# Side-chain substitutions in a minibinder against HsaB

The target is HsaB, the reductase subunit of a flavin-dependent monooxygenase from Actinomycetes.

Target sequence: MIEIDPTAVDPARLRQAYGCFPSGVTAVCALLDGLPVGLAASSFTSVSVHPPLVSVCIQDTSTTWPRLRGQPRLGVSVLAESHDLACRTLSLKEGDRFAGVDWEASSGGAVFVRGSTAWLDCSVHSEVPAGDHAIVLLTIHGLRAEPAAPPLVFHGSRFRRLAAL

Starting binder sequence: MSYREIENKLYEVIFDSADDYGVDEFFANMFAEQLFQDAKSVEQLKKVIEELKEEYPELADFFEKLLEALEELQ

Modelled complex:
């Protein structure tokens, strides 16, 4: 019998349970004063086709998101299996978080990671408060997909490769 | 202080300090999950933090902050 523990709703157990759900990884990036700024997120979800919306959940205490939210366009890159190092580089304390990341910018200032499985050229639609995060809705203005490219997977707190059944 | 209380307080330190050390939310979540899935005691927690520090030497200052906080909580 499945035993549900109503007292196990603490941050550690919540994150353990969240880690049971496999996800992709996205980089949400833009130019700020001519330099790339970005964050990685495993909370990306498709939301709507008409209008074309996606979402990411961003912690209220993020100091990167305030820098991104003010930009006219945000590039969303759905990362490929070779991008585990790019995610790692984006976590640098200071300096060029994009050192060693193969990226390019659109004329509108969206930043994309080359070699990704998909690229979405977005702008902020709205931000919805949701506890200690905001659900950020992004409108897609243009996209490119490479559906045969192998994706980066996040599961059990680890980067994984996708395998065929 | 019980191990569970130490764990919860260290969780707070991770998220309160992550940005000061250039650790974005994605990696803060990843590190917290690895710490609290793998460790069941303070000794194991220290071991996981040391392993993460070796794996991510560019974040050594962040992991040293966690070790300091853990020592103060004991």
């Amino acid at each position: 019998m499945i035993e549900i523990d109503p007292t196990a709703v603490d941050p550690a157990r919540l994150r353990q349970a969240y880690g049971c759900f496999p996800s992709g990884v996205t980089a949400v990036c833009a130019l700020l004063d001519g330099l790339p700024v970005g964050l990685a997120a495993s909370s990306f979800t498709s939301v709507s086709v008409h209008p074309p919306l996606v979402s990411v959940c961003i912690q209220d205490t993020s100091t990167t998101w305030p820098r991104l939210r003010g930009q006219p366009r945000l590039g969303v890159s759905v990362l490929a299996e070779s991008h585990d190092l790019a995610c790692r580089t984006l976590s640098l304390k200071e300096g060029d978080r994009f050192a060693g990341v193969d990226w390019e910018a659109s004329s509108g200032g969206a930043v994309f990671v080359r070699g990704s499985t998909a690229w979405l050229d977005c702008s902020v639609h709205s931000e919805v408060p949701a506890g200690d995060h905001a659900i950020v809705l992004l409108t897609i203005h243009g996209l490119r997909a490479e559906p045969a490219a192998p994706p980066l997977v996040f599961h059990g707190s680890r980067f994984r490769r996708l395998a065929a059944l | 202080m019980s191990y569970r209380e130490i764990e919860n307080k260290l969780y707070e330190v991770i998220f309160d300090s992550a940005d000061d050390y250039g650790v974005d939310e994605f990696f803060a979540n990843m590190f917290a999950e690895q710490l609290f899935q793998d460790a069941k005691s303070v000794e194991q927690l220290k071991k996981v933090i040391e392993e993460l520090k070796e794996e991510y030497p560019e974040l050594a200052d962040f992991f040293e902050k966690l070790l300091e906080a853990l020592e103060e909580l004991q």

All structures and binding effects described here come from computation rather than measurement.

## The binder's loops and the middle of helix 2

The first trial was Leu59→Lys, at a binder loop position that had no lasting contact with the target. Introducing it left the predicted affinity about the same. The lysine formed a hydrogen bond to the backbone of target Arg88, but such a bond may gain little when it merely replaces one to water. The starting sequence remained the working design.

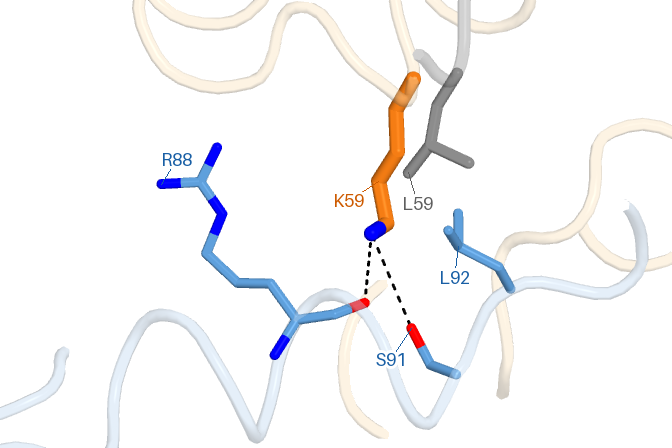
Leu59→Lys near target Arg88, Ser91 and Leu92, with the old side chain in gray, the new one in orange and target residues in blue. Throughout, dashed lines are the polar contacts of just the one model drawn; some don't hold up in repeat predictions, and the text doesn't count them.

Next came Glu33→Gln in the binder's helix 2, where the glutamate lay against target Ser157 and hydrogen-bonded to it. The variant's modelled affinity appeared higher, and it became the working design. Gln33 still touched Ser157, and it also rested on target Arg15 and bonded to its backbone. An amide has the reach of glutamate but can donate hydrogen bonds, which probably suited this spot. Elsewhere, binder Asp24 gained a salt bridge with target Arg97.

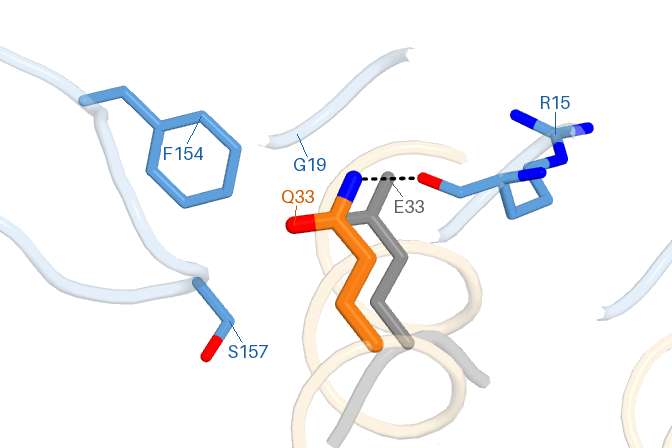
Glu33→Gln with target Arg15, Gly19, Phe154 and Ser157.

Val23→Leu altered the loop before the binder's helix 2, where the valine grazed target Ser91 and Leu92. Versus the working design, it was predicted to bind worse. The leucine only brushed Ser91, and neighboring binder Asp24 traded its salt bridge with target Arg97 for a hydrogen bond to Ser91. The larger side chain may have shifted the loop without adding useful contact.

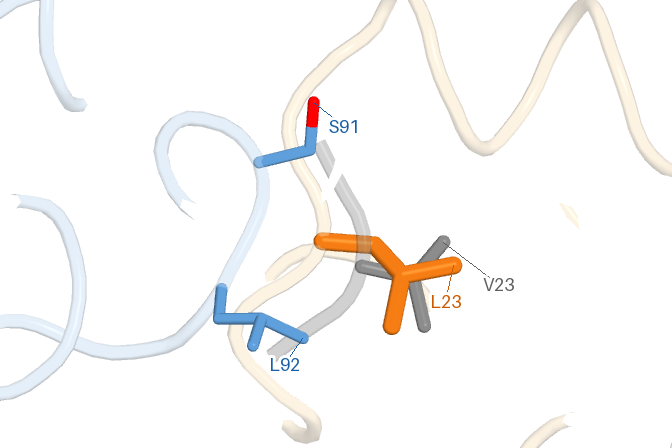
Val23→Leu beside target Ser91 and Leu92.

## Around the target's Ser157

The following trial paired Ser17→Ala + Gln34→Lys. Binder Ser17, in helix 1, had no regular target partner, while Gln34, in helix 2, hydrogen-bonded to the backbone of target Ser157 and to Arg158, against which it also lay. This variant showed reduced binding in the prediction. It could not be placed reliably on the target, so there were no contacts to explain the loss, and neither substitution could be singled out.

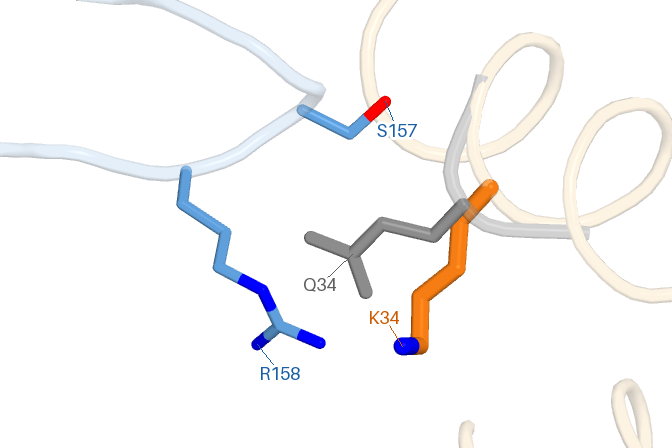
Gln34→Lys near target Ser157 and Arg158.

Gln33→Asp replaced the binder glutamine that spanned target Arg15 and Ser157. Under this substitution, the interface was expected to weaken. The aspartate touched only Ser157, and the Asp24 salt bridge to target Arg97 disappeared, although binder Met30 gained contact with Ser157. Shorter than glutamine and lacking its donor group, aspartate was probably unable to engage the Arg15 backbone.

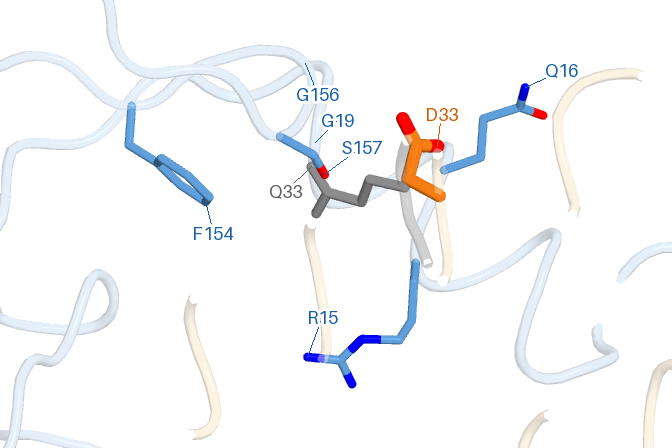
Gln33→Asp among target Arg15, Gln16, Gly19, Phe154, Gly156 and Ser157.

Gln34→Glu + Gln37→Asn changed two helix 2 glutamines, both hydrogen-bonded to target Ser157, with Gln34 also engaging Arg158. Introducing the pair decreased the computed affinity. Glu34 found no stable partner, despite the nearby positive charge, and Asn37 merely skimmed target Gln16. The binder's Gly22 and Asp24 also lost their links to target Lys93 and Arg97, respectively. Giving up the bonds to Ser157 plausibly mattered, but the two substitutions could not be separated.

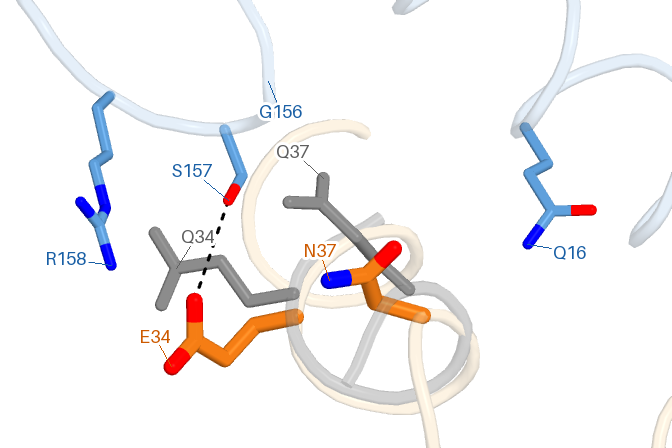
Gln34→Glu + Gln37→Asn with target Gln16, Gly156, Ser157 and Arg158.

## Aromatic positions and the loop before helix 2

Arg4→Glu + Phe26→Tyr involved two binder helices. Arg4, in helix 1, bonded to the backbone of target Thr7 and formed a salt bridge with Asp10, close to the like-charged Arg13. Phe26, in helix 2, nestled among target Val25, Ala40, Ala41, Ser42, Cys87, Phe154 and Phe159. The variant's predicted affinity came out far below that of the working design, and no dependable bound arrangement emerged. A glutamate could have repelled Asp10, a tyrosine hydroxyl could have crowded the largely nonpolar pocket, or both.

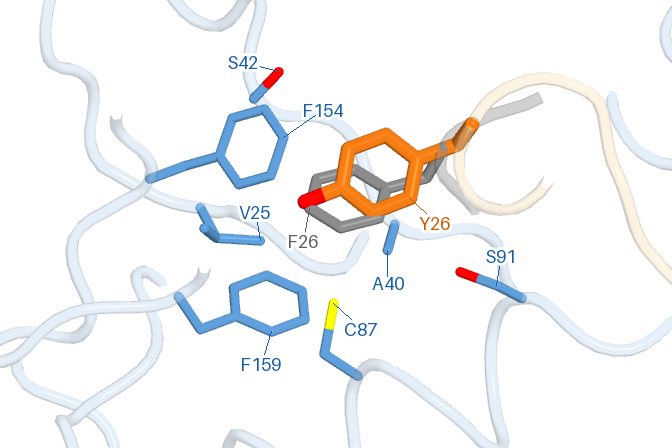
Phe26→Tyr amid target Val25, Ala40, Ser42, Cys87, Ser91, Phe154 and Phe159.

Tyr3→Phe + Gln34→Lys combined a change at a helix 1 position that made no sustained target contact with another replacement of the glutamine bonded to target Ser157 and Arg158. Versus the working design, the pair was predicted to bind better, and both substitutions were carried forward. Phe3 stayed clear of the target. Lys34 lay against Ser157 and kept the bond to its backbone, though it brought a positive charge near Arg158. Binder Asn8 gained a bond to the backbone of target Ala12, Met30 reached target Phe159, and Gln33 met target Phe154 while losing its bond to the Arg15 backbone.

Because Lys34 had now appeared with opposite outcomes, its companion substitution seemed to matter. The contacts did not reveal how, and neither change could claim the gain alone.

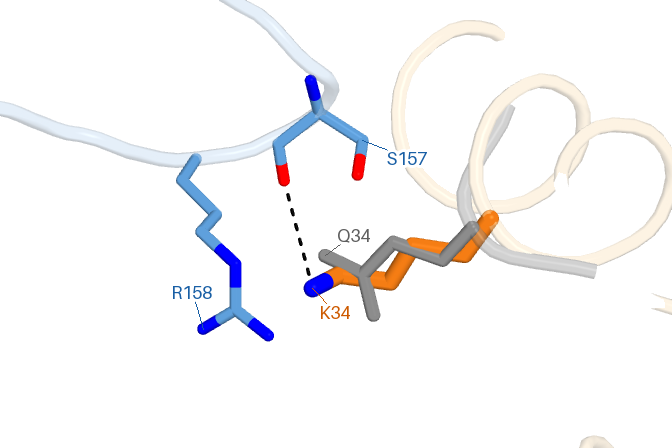
Gln34→Lys near target Ser157 and Arg158.

Next was Phe27→Ile + Tyr56→Arg. Binder Phe27, in helix 2, covered target Cys87, Arg88, Ser91, Leu92 and Phe159, and Tyr56, in a loop, leaned on Arg88. The variant showed greatly reduced binding in the model, with no trustworthy placement on the target. Isoleucine lacks the ring's broad face, and an arginine might have been repelled by Arg88, so either could have contributed.

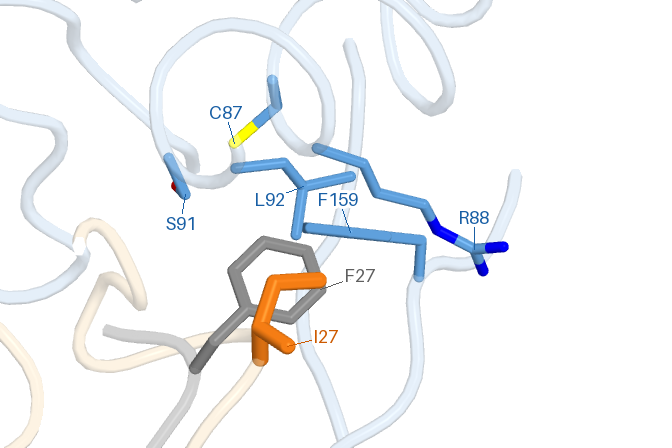
Phe27→Ile with target Cys87, Arg88, Ser91, Leu92 and Phe159.

Gly22→Ser added a side chain to the loop before helix 2, where the binder's backbone hydrogen-bonded to target Arg97. Under this substitution, the interface was predicted to become much weaker. The binding geometry was left uncertain. Glycine fits tight spaces and allows backbone angles that strain other residues, and the loop may have needed either property.

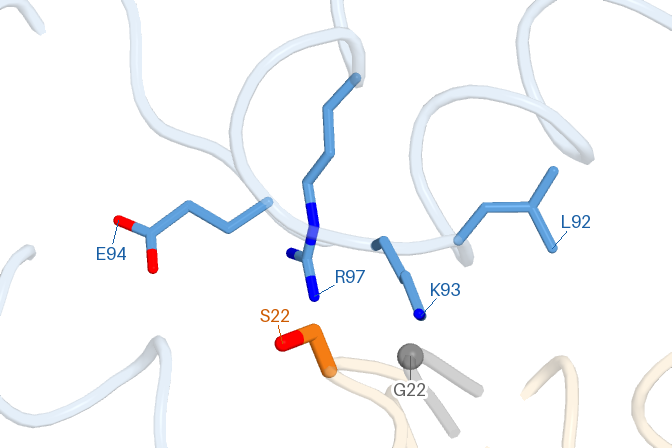
Gly22→Ser near target Leu92, Lys93, Glu94 and Arg97.

Phe36→Leu affected a helix 2 residue whose ring rested on target Ala12 and whose backbone bonded to target Gln16. Introducing it sharply decreased the expected affinity. Leucine still touched Ala12, but the bond to Gln16 was gone, as were the links from binder Asn8, Asn29 and Gln33 to target Asp10, Arg15 and Phe154, respectively. Such scattered losses suggested that the ring helped hold the binder's helices in position.

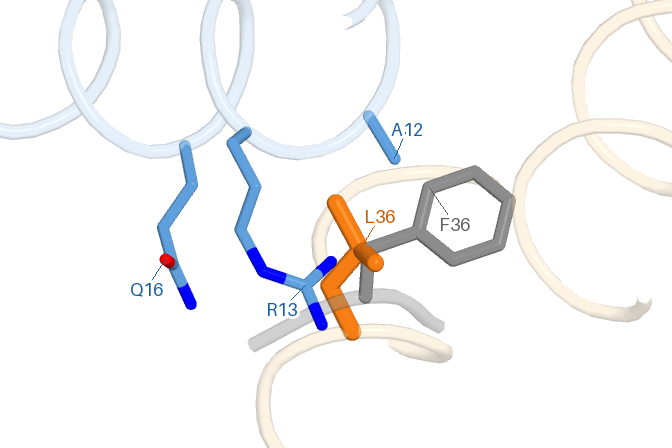
Phe36→Leu with target Ala12, Arg13 and Gln16.

## Around the target's Arg15

Gln33→Lys returned to the binder glutamine, which now touched target Arg15, Phe154 and Ser157 and bonded to the Ser157 backbone. The variant's computed affinity appeared far lower than the working design's, and it yielded no credible complex. A long, positive side chain may have been unwelcome so near Arg15. Since glutamate and aspartate had also fared worse than glutamine, the site seemed to prefer a neutral amide.

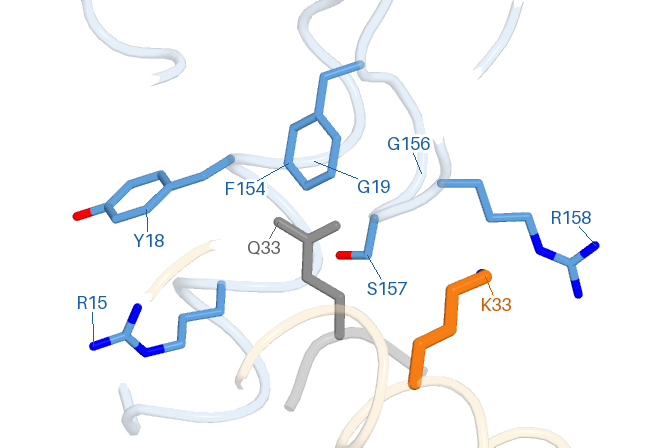
Gln33→Lys among target Arg15, Tyr18, Gly19, Phe154, Gly156, Ser157 and Arg158.

Tyr11→Asp replaced a helix 1 tyrosine that lay against target Pro11 and Arg15 and hydrogen-bonded to the arginine. Versus the working design, it was predicted to bind far better, and it was kept. Asp11 retained contact with both residues and formed a salt bridge with Arg15. Binder Glu25 and Asn29 let go of that arginine, while Phe36 gained contact with it and Glu7 met target Ala12. A compact carboxylate probably complemented Arg15 better than the bulky phenol had, and may have let helix 1 settle closer.

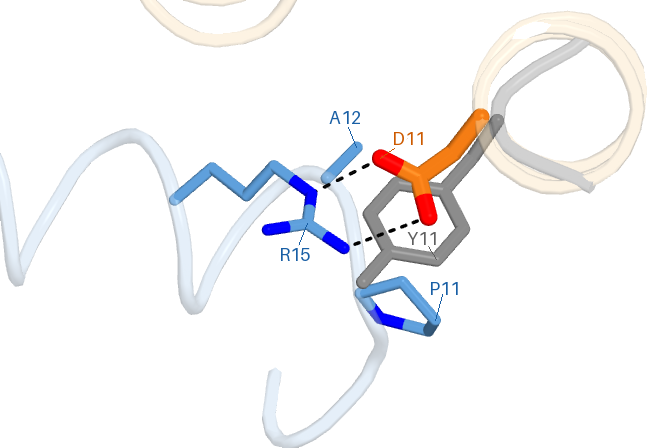
Tyr11→Asp beside target Pro11, Ala12 and Arg15.

## Where the loop enters helix 2

Phe27→Asn changed only the binder ring that covered target Cys87, Arg88, Ser91, Leu92 and Phe159. This variant showed reduced predicted binding. The asparagine touched and hydrogen-bonded to Ser91 alone. Binder Glu58 replaced Tyr56 against Leu92, and Asp24 lost its salt bridge to target Arg97. The new hydrogen bond apparently could not repay the loss of broad nonpolar contact.

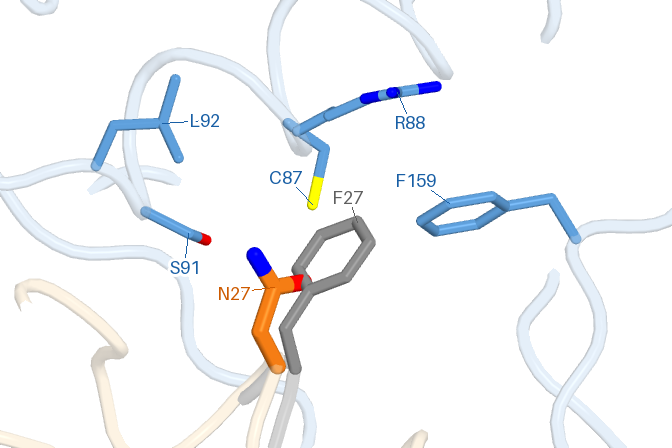
Phe27→Asn with target Cys87, Arg88, Ser91, Leu92 and Phe159.

Phe26→Asp exchanged the binder ring seated in the pocket lined by target Val25, Ala40, Phe154 and Phe159. Under it, the modelled interface became much weaker. The aspartate hydrogen-bonded to the backbones of target Ala41 and Ser42 and to the Ser42 side chain, but left the aromatic walls untouched. Binder Met30 and Gln33 also lost contact with Phe159 and Phe154, respectively. Underfilling a nonpolar pocket and putting a charge in it probably cost more than those bonds returned.

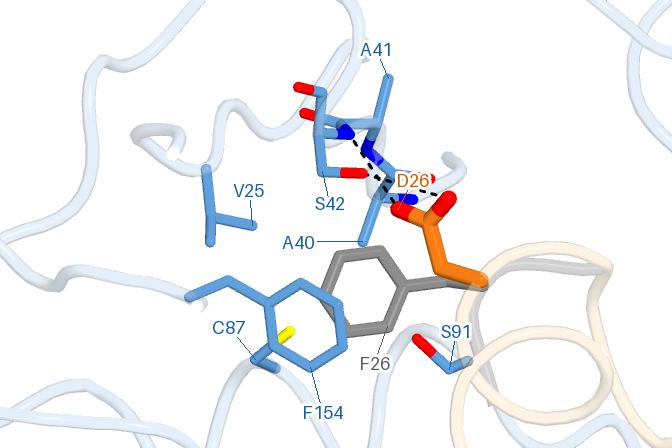
Phe26→Asp amid target Val25, Ala40, Ala41, Ser42, Cys87, Ser91 and Phe154.

Asp24→Pro altered the binder loop residue that sat against target Ser91, shared a backbone-to-backbone hydrogen bond with it and formed the salt bridge to Arg97. Introducing proline greatly decreased the predicted affinity. It still touched Ser91, but both polar links vanished, consistent with its having neither a backbone NH nor a charge. Binder Phe27 also lost target Phe159, and Met30 and Gln33 lost Ser157, suggesting that helix 2 had shifted.

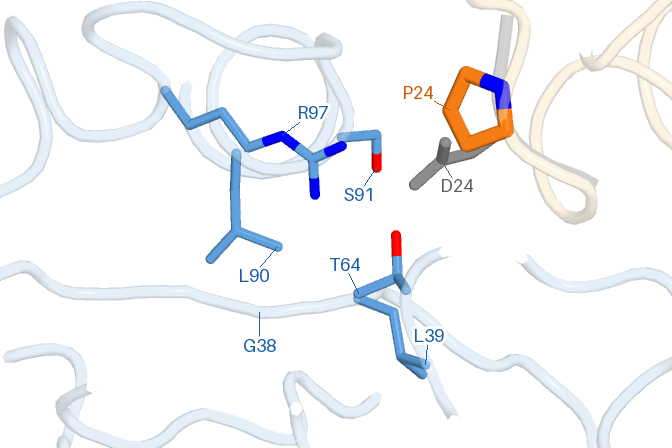
Asp24→Pro with target Gly38, Leu39, Thr64, Leu90, Ser91 and Arg97.

## What this target wants from a binder

The best design carried Tyr3→Phe + Tyr11→Asp + Glu33→Gln + Gln34→Lys. It was predicted to bind far better than the starting sequence, with a confidently modelled interface.

Final binder sequence: MSFREIENKLDEVIFDSADDYGVDEFFANMFAQKLFQDAKSVEQLKKVIEELKEEYPELADFFEKLLEALEELQ

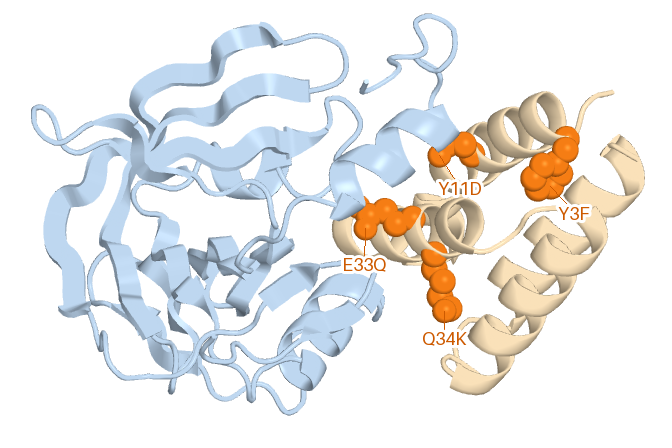
The whole final complex, with the target in pale blue, the binder in pale orange and side chains that differ from the start as orange spheres.

The predictions favored an aromatic core on the binder's helix 2: Phe26 in the pocket by target Phe154 and Phe159, Phe27 across the stretch from target Cys87 to Leu92, and Phe36 against target Ala12 and Arg15. Around that core, they favored an acidic side chain at binder position 11 to pair with target Arg15, and a neutral glutamine at position 33 between that arginine and Ser157. In the loop before helix 2, they preferred Gly22, Val23 and Asp24, with the aspartate holding target Ser91 and Arg97. The value of binder Phe3 and Lys34 individually remained unresolved.

The predictions argued against shrinking the core rings, even in exchange for new hydrogen bonds, against either charge at binder position 33, and against adding bulk at positions 22 and 23 or proline at 24.